The target is a ribosomal L7/L12-like protein from Actinomycetes, possibly a single domain of it.

Target sequence: MSSDAQDIADLRRQVQRQGELIDDLYRRLGLAGPPAPAAPTAENIPPEIADAIKAGKMPLALKLWHQRTGVSLSEAKEQIDAFARSMG

Starting minibinder: MTAEELRAIIREYERLRESFKRLLRRQVGEGGDEEEIEATRDLIKLASEAIRRNKRKLRRVLNA

Folding the sequences together gives this model.
């Protein structure tokens, strides 16, 4: 694995941690959060995430959605679980 | 944020981490897909990091 790929992965994790802090600050201030990403629907979900859900690869779908949207891990899990249930 | 609120957040992340660990054991025992196993390990790491961050916040609140 090249060092660039590891650096990109590290930066993505750092950005996700910062997003969690920002959400916490919004909650503590009593503000409506920043514009929340839309919950997943059949129209807005990236194909690789939809494919992972269809294959039953829920941890992969959750990780990708969390990384893509920046929502907290708890929120991402709730959203992905709800979307998977709506698919049948 | 109050200490009680922080404890609730920590408990929720601990619960999530334990569910991911149970899933990882199943995936490894069933010879699951390598990419999915790695994703589950990453989720455990993310939950652990969230726990550490919130425990630091709790310590600051209790010491303030």
């Amino acid at each position: 694995m090249s060092s660039d790929a590891q650096d990109i992965a590290d930066l993505r994790r750092q950005v996700q941690r910062q997003g969690e802090l920002i959400d916490d600050l919004y909650r503590r201030l009593g503000l409506a959060g920043p514009p929340a990403p839309a919950a997943p629907t059949a129209e807005n979900i990236p194909p690789e995430i939809a494919d992972a859900i269809k294959a039953g690869k829920m941890p992969l779908a959750l990780k990708l959605w969390h990384q893509r949207t920046g929502v907290s891990l708890s929120e991402a899990k709730e959203q992905i679980d709800a979307f998977a249930r709506s698919m049948g | 944020m109050t200490a009680e609120e922080l404890r609730a957040i920590i408990r929720e992340y601990e619960r999530l981490r334990e569910s991911f660990k149970r899933l990882l054991r199943r995936q490894v025992g069933e010879g699951g897909d390598e990419e999915e196993i790695e994703a589950t390990r990453d989720l455990i790491k993310l939950a652990s990091e969230a726990i550490r961050r919130n425990k630091r916040k709790l310590r600051r609140v209790l010491n303030a």

All structures here are computed, so every effect on binding is a prediction rather than a measurement.

## Mutant 1: position 50

Following p.Ala50Glu in the binder's second helix, the complex is predicted to be more stable, and this becomes the best design so far. Neither alanine nor the longer, acidic glutamate touches the target consistently, so contacts do not explain the gain.

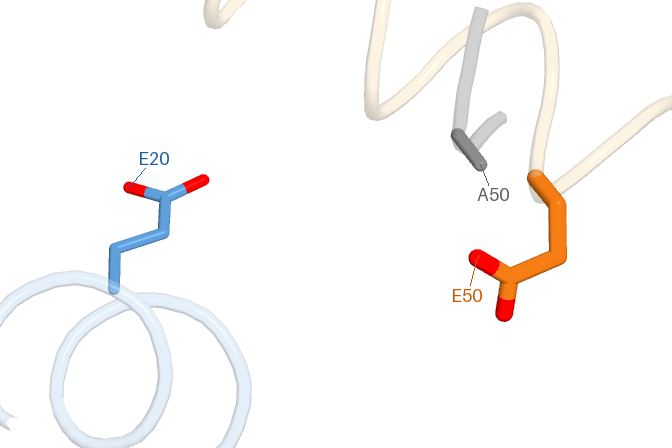
p.Ala50Glu with target Glu20, showing the old side chain in gray, the new one in orange and the target in blue. Here and below, any dashes link polar atoms that lie close in one sampled model; the text goes by what most predictions agree on, which may be fewer bonds.

## Mutant 2: position 39

Introduced into this binder, p.Ala39Met is a large predicted setback and is dropped. Ala39, in the second helix, rests against target Pro59 and Leu60, whereas the mutant has no reliable bound arrangement. The space probably fits a methyl group but not methionine's long chain.

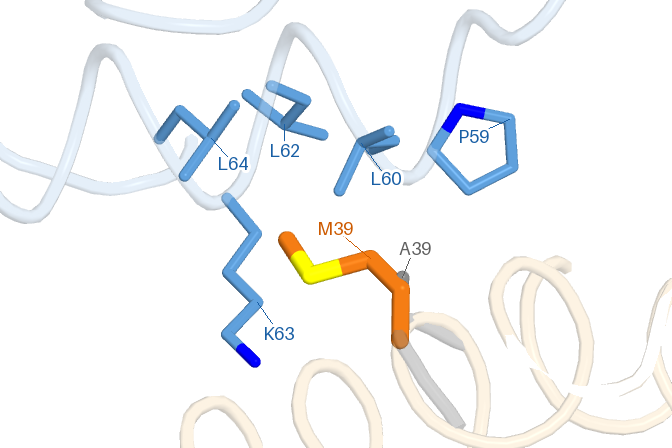
p.Ala39Met overlaid on the earlier pose, with target Pro59, Leu60, Leu62, Lys63 and Leu64.

## Mutant 3: positions 2 and 43

With p.Thr2Gln and p.Leu43Ile, the interface is predicted to bind about as well as before, and neither is kept. Loop position 2 has no lasting target contact either way. In the second helix, Ile43 retains leucine's contacts with target Leu62 and Lys63 but loses Pro59. Binder Phe20 and Thr40 pick up that proline, perhaps compensating.

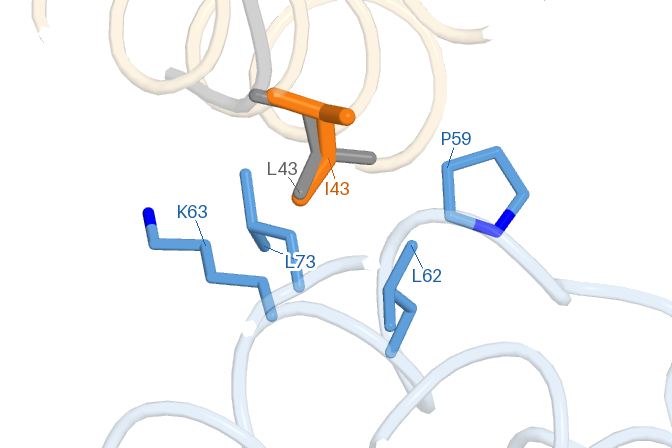
p.Leu43Ile with target Pro59, Leu62, Lys63 and Leu73.

## Mutant 4: positions 1 and 36

Against the best design so far, p.Met1Tyr with p.Glu36Tyr is predicted to make a far poorer binder, and both are discarded. Met1 only grazes target Arg27, while Glu36 in the second helix lies against target Lys57. The mutant cannot be placed confidently. A bulky ring at 36 may crowd that target loop, though neither replacement is tested alone.

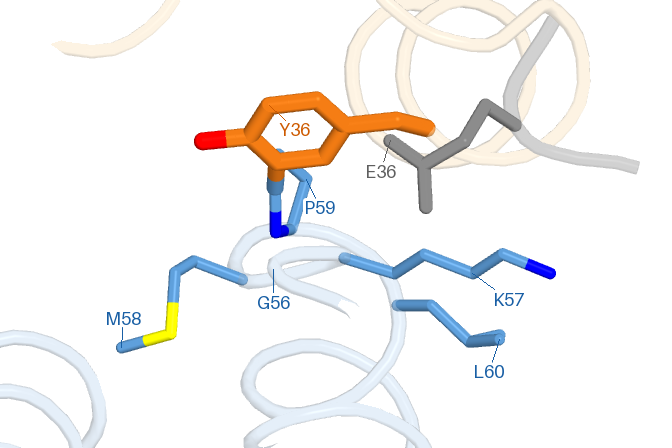
p.Glu36Tyr with target Gly56 through Leu60.

## Mutant 5: positions 13 and 27

Following p.Tyr13Glu and p.Gln27Arg, both in the first helix, the modelled complex is more stable, and both carry forward. Tyr13 leans on target Leu73 and Gln27 brushes target Pro59, yet neither new residue makes a steady contact. Instead, binder Glu50 now packs against Leu73 and hydrogen-bonds to its backbone. Removing the ring may let the second helix settle there, but the two effects cannot be separated.

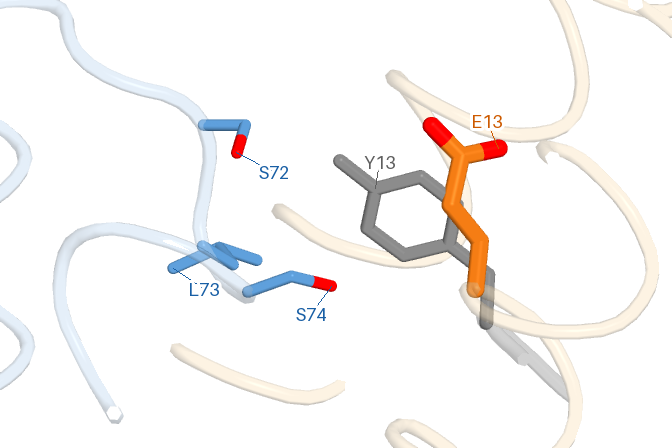
p.Tyr13Glu with target Ser72, Leu73 and Ser74.

## Mutant 6: position 47

In the second helix, p.Ala47Leu is a predicted setback and is not retained. Leucine packs against target Leu73, which alanine hardly reaches. However, binder Leu16 and Glu50 lose their packing there, and Ala39 leaves target Pro59 as Phe20 and Thr40 meet it. An attractive hydrophobic contact apparently comes at its neighbors' expense.

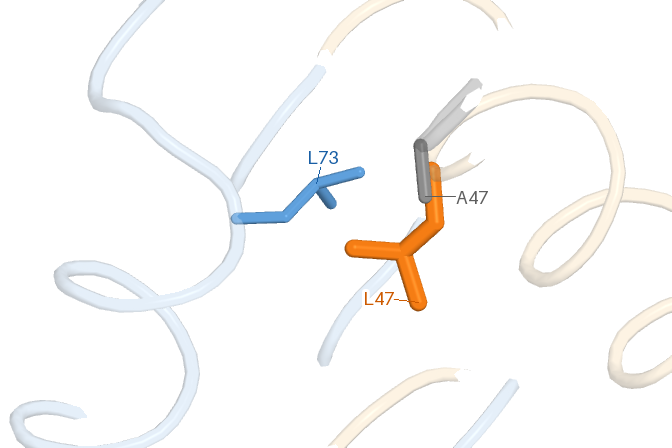
p.Ala47Leu with target Leu73.

## Mutant 7: positions 16, 23, 39 and 50

With p.Leu16His, p.Leu23Phe, p.Ala39Phe and p.Glu50Tyr, the interface is predicted to bind far worse, and the set is dropped. No dependable pose emerges. Rings replace Leu16 against target Leu73 and Lys77, Leu23 near target Pro59, and Glu50 at Leu73. Phe39 is a likely contributor, since methionine alone is already poorly tolerated there.

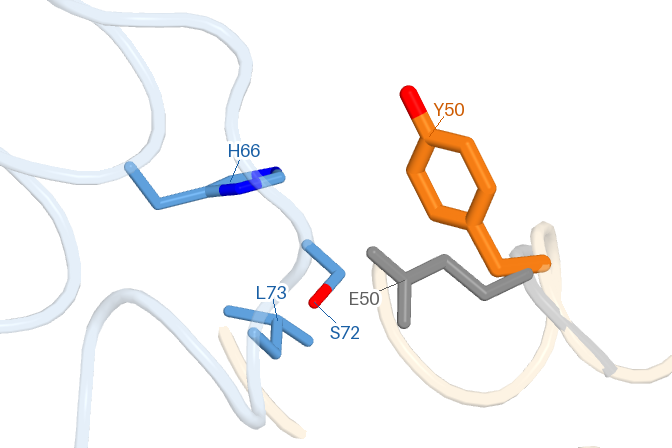
p.Glu50Tyr overlaid on the earlier pose, with target His66, Ser72 and Leu73.

## Mutant 8: positions 12, 39, 47 and 50

Together, p.Glu12Arg, p.Ala39Asp, p.Ala47His and p.Glu50Leu are predicted to leave a far poorer binder, so none stays. The bound arrangement is uncertain. Arg12 could relieve the first helix's repulsion with target Glu78, but Asp39 brings charge to the nonpolar target Pro59 and Leu60. His47 adds bulk near target Leu73, and Leu50's side chain cannot hydrogen-bond to that backbone.

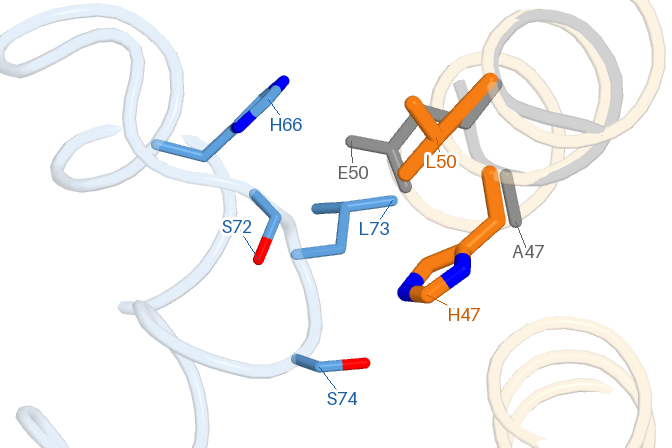
p.Glu50Leu and p.Ala47His overlaid on the earlier pose, with target His66, Ser72, Leu73 and Ser74.

## Mutant 9: positions 12, 16, 40 and 42

Following p.Glu12Trp, p.Leu16Glu, p.Thr40Ile and p.Asp42Gln, the complex is predicted to be less stable, and all are set aside. Trp12 covers target Leu73, Ser74 and Lys77, and Ile40 gains a firmer hold on target Pro59. But Glu16 loses Leu73, neutral Gln42 forfeits aspartate's salt bridge to target Lys63, and binder Glu35 loses its bridge to target Lys57. The added packing seems not to repay these losses.

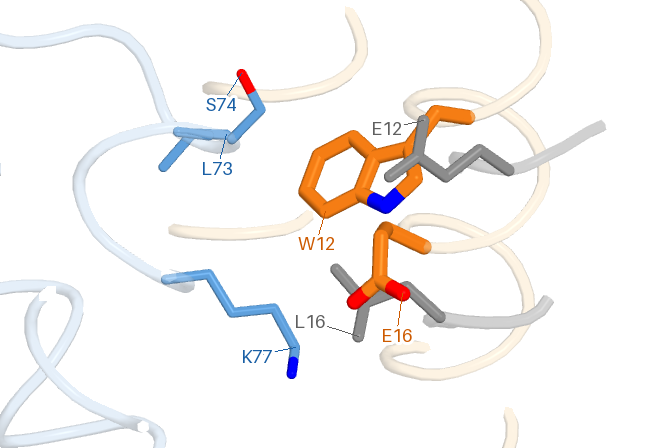
p.Leu16Glu and p.Glu12Trp with target Leu73, Ser74 and Lys77.

## Mutant 10: positions 12, 16, 35 and 46

Introduced together, p.Glu12Ala, p.Leu16Phe, p.Glu35Gln and p.Leu46Ile are a large predicted setback and are discarded. Ala12 removes the repulsion with target Glu78, Phe16 keeps leucine's partners, and Ile46 adds target Leu73 to its His66 contact. The clearest loss is at the start of the second helix, where Gln35 only skims target Lys57 and Leu60, without glutamate's salt bridge. That may not explain so large a drop.

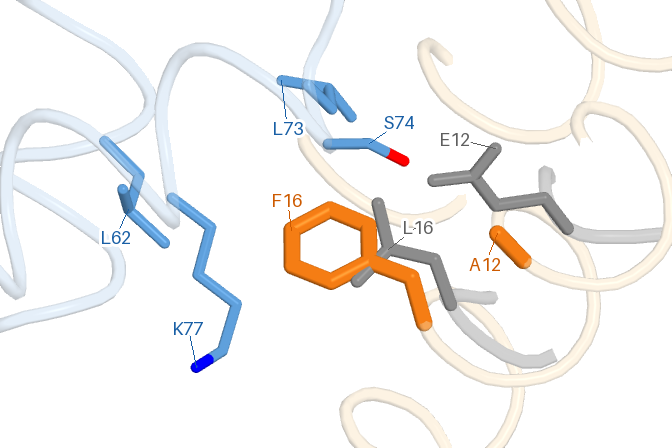
p.Leu16Phe and p.Glu12Ala with target Leu62, Leu73, Ser74 and Lys77.

## Mutant 11: positions 35, 36, 40 and 50

With p.Glu35Asp, p.Glu36Pro, p.Thr40His and p.Glu50Pro, predicted binding is far worse, and none is kept. The mutant finds no convincing position on the target. Proline lacks the backbone NH that a helix uses, so these prolines may distort the second helix where the glutamates meet target Lys57 and Leu73.

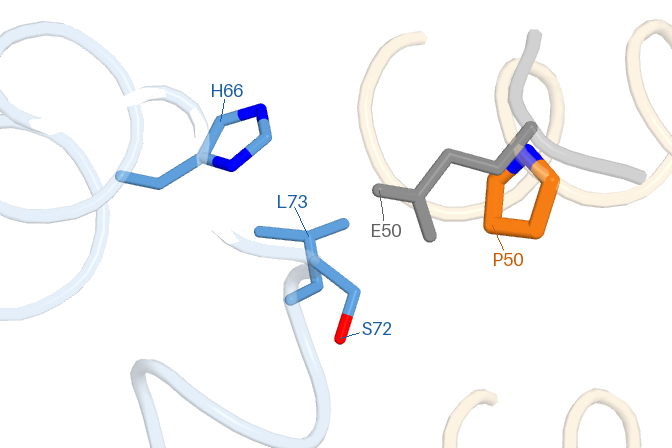
p.Glu50Pro overlaid on the earlier pose, with target His66, Ser72 and Leu73.

## Mutant 12: positions 20, 23, 35 and 43

Against the best design so far, p.Phe20Leu, p.Leu23Arg, p.Glu35Asp and p.Leu43Ala are predicted to give a far poorer binder and are dropped. Arg23 gains a hydrogen bond to the target's Gly56 backbone. However, the smaller Leu20 and Ala43 touch only target Pro59, both abandoning target Leu62, and the shorter Asp35 misses target Lys57 and Leu60. Shrinking these side chains probably hollows out the interface.

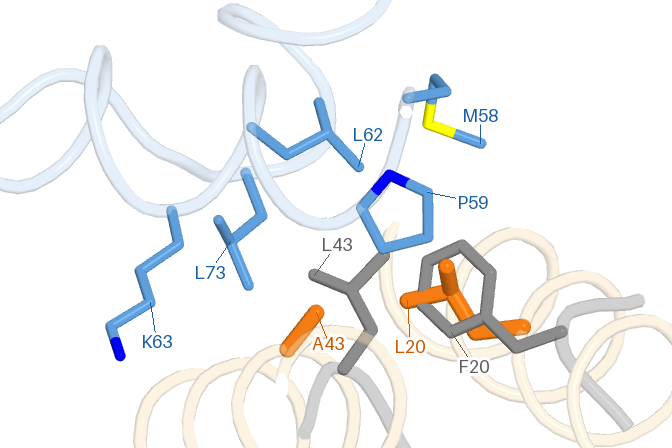
p.Leu43Ala and p.Phe20Leu with target Met58, Pro59, Leu62, Lys63 and Leu73.

## Mutant 13: position 46

Following p.Leu46Met in the second helix, the modelled complex is about equally stable, and leucine stays. Flexible methionine keeps the contact with target His66 and also reaches target Lys63 and Gln67. Touching more residues need not improve predicted binding.

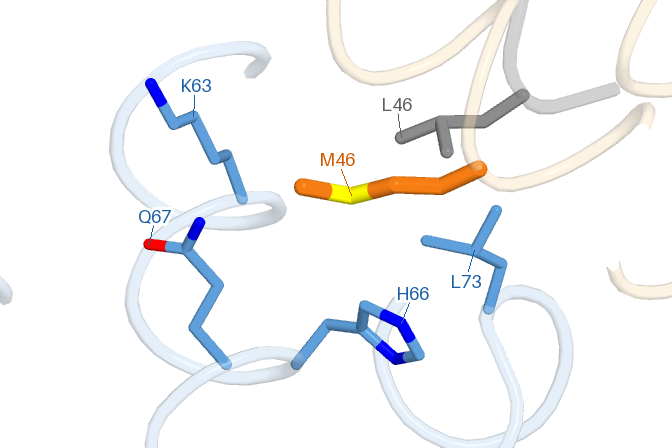
p.Leu46Met with target Lys63, His66, Gln67 and Leu73.

## Mutant 14: position 50

Introduced alone, p.Glu50Asp is a predicted setback, so glutamate remains. Aspartate has the same charge but is one methylene shorter. It only grazes target His66 and Leu73, losing both the packing and the backbone hydrogen bond at Leu73. Reach therefore seems to matter here.

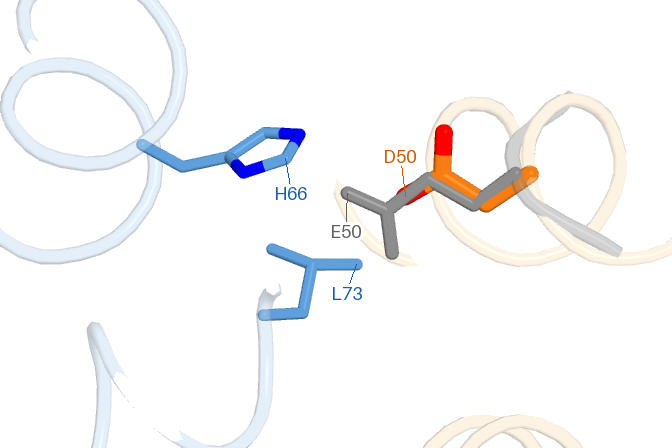
p.Glu50Asp with target His66 and Leu73, the old binder overlaid on the new pose.

## Mutant 15: positions 12 and 36

With p.Glu12Leu and p.Glu36Gln, the interface is predicted to bind far worse, and both are dropped. Each removes a negative charge, near target Glu78 and against target Lys57 respectively. No trustworthy pose results, and the earlier contacts do not explain why such modest changes cost so much.

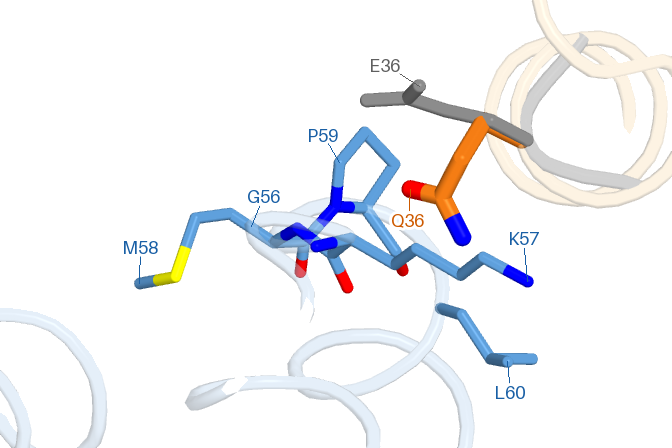
p.Glu36Gln overlaid on the earlier pose, with target Gly56 through Leu60.

## Mutant 16: positions 35, 46, 47 and 50

Combined, p.Glu35Ser, p.Leu46Gln, p.Ala47Met and p.Glu50His are predicted to leave a far poorer binder and are not kept. The complex has no well-defined arrangement. Serine cannot form Glu35's salt bridge to target Lys57, while the others rework the surface facing target His66 and Leu73. Disturbing both ends of this helix's contact surface may be too much.

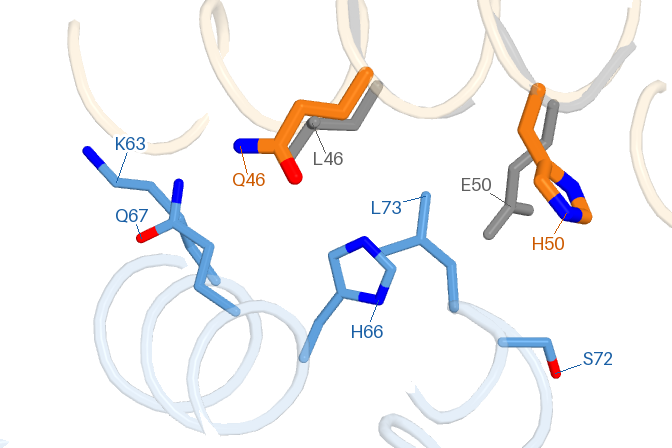
p.Glu50His and p.Leu46Gln overlaid on the earlier pose, with target Lys63, His66, Gln67, Ser72 and Leu73.

## Mutant 17: positions 2 and 46

Following p.Thr2Ser and p.Leu46Met, predicted stability is essentially unchanged, and neither carries forward. Ser2, like threonine, makes no steady target contact. Met46 again extends from target His66 to Lys63 and Gln67, as in mutant 13.

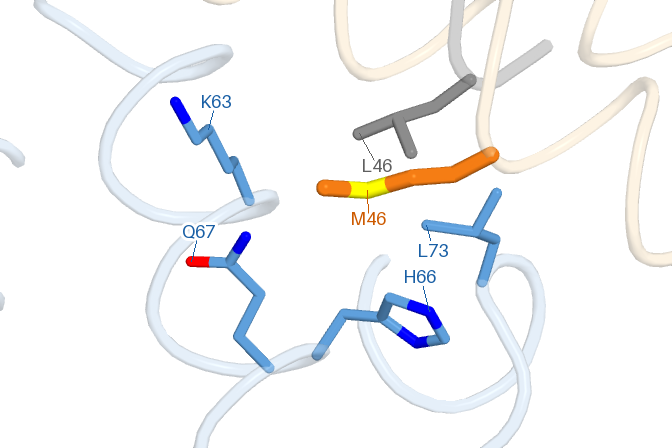
p.Leu46Met with target Lys63, His66, Gln67 and Leu73.

## Mutant 18: positions 23, 36, 46 and 47

Introduced together, p.Leu23Glu, p.Glu36Thr, p.Leu46Met and p.Ala47Gln are a predicted improvement, giving a new best design so far. Glu23 presses more closely on target Pro59, and Thr36 adds that proline to its target Lys57 contact. Binder Arg27 now also meets Pro59 and hydrogen-bonds to the target's Gly56 backbone. Met46 spans target Lys63 and His66, and Gln47 reaches target Leu73 without displacing Glu50's packing, unlike leucine.

Closer enclosure of Pro59 plausibly outweighs the loss of binder Glu35's salt bridge to Lys57. No single replacement can take the credit, although Met46 alone was neutral.

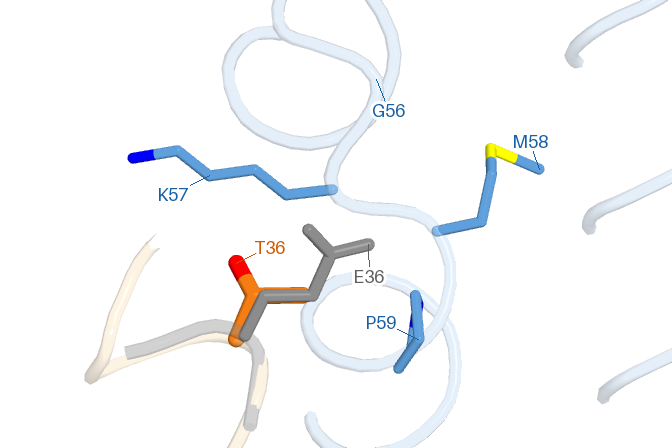
p.Glu36Thr with target Gly56, Lys57, Met58 and Pro59.

## Mutant 19: positions 33 and 50

With p.Asp33Thr and p.Glu50Arg, predicted binding is far worse, and both are discarded. In the binder's loop, Thr33 loses aspartate's salt bridge to target Lys57. Arg50 gives up target Leu73 and only brushes target Ser72. Binder Glu35 regains its Lys57 bridge, and Phe20 and Leu43 reach Leu73, but these gains apparently cannot compensate.

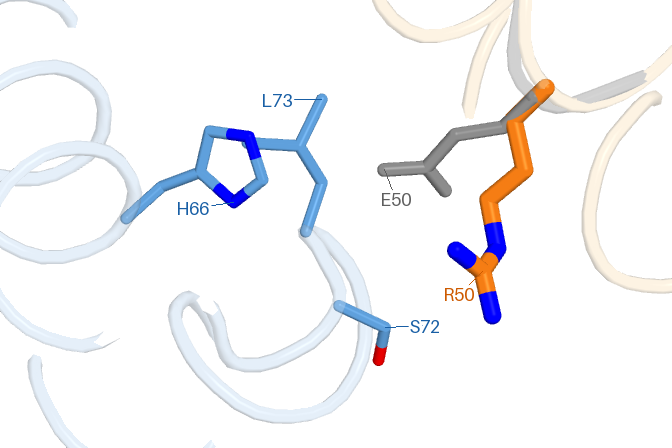
p.Glu50Arg with target His66, Ser72 and Leu73.

## The resulting design

Mutant 18 is the best overall, with a confidently modelled interface and far better predicted binding than the start. It carries p.Tyr13Glu, p.Leu23Glu, p.Gln27Arg, p.Glu36Thr, p.Leu46Met, p.Ala47Gln and p.Ala50Glu.

Final sequence: MTAEELRAIIREEERLRESFKRELRRRVGEGGDEETIEATRDLIKMQSEEIRRNKRKLRRVLNA

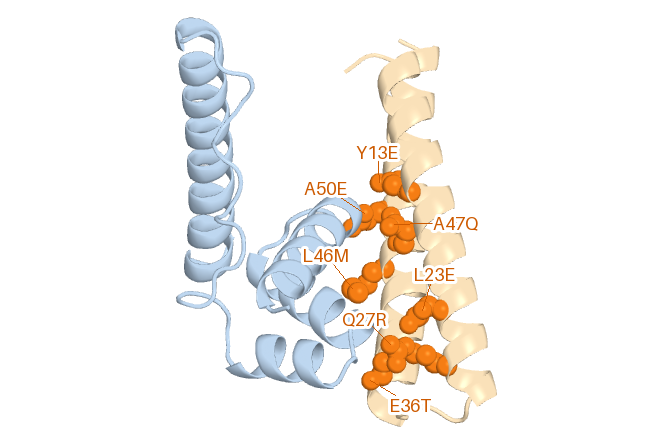
The final complex, with the target pale blue, the binder pale orange and side chains that differ from the start as orange spheres.

## What this target wants

The predictions favor a hydrophobic center, with binder Phe20 and Leu43 on target Leu62 and Leu16 on target Leu73 and Lys77. Isoleucine appears tolerable at 43, and leucine or methionine serves at 46, against target His66. Binder position 39 is best kept as small as alanine, beside target Leu60.

Around this center, they favor binder Glu23, Arg27 and Thr36 enclosing target Pro59, with Gln47 and a full-length glutamate at 50 against target Leu73. Binder Asp33 and Asp42 supply negative charges for target Lys57 and Lys63, while Glu35 rests on target Leu60. Much of this support comes from combined replacements, so individual contributions remain uncertain.

Single replacements argue most directly against methionine at 39, leucine at 47 and aspartate at 50. Combinations also warn against prolines in the second helix, smaller side chains at 20 and 43, and neutralizing the acids at 33, 35 and 42. Mutants that remove Glu12 also fare worse in the predictions, despite its nearness to target Glu78, though it is never replaced alone.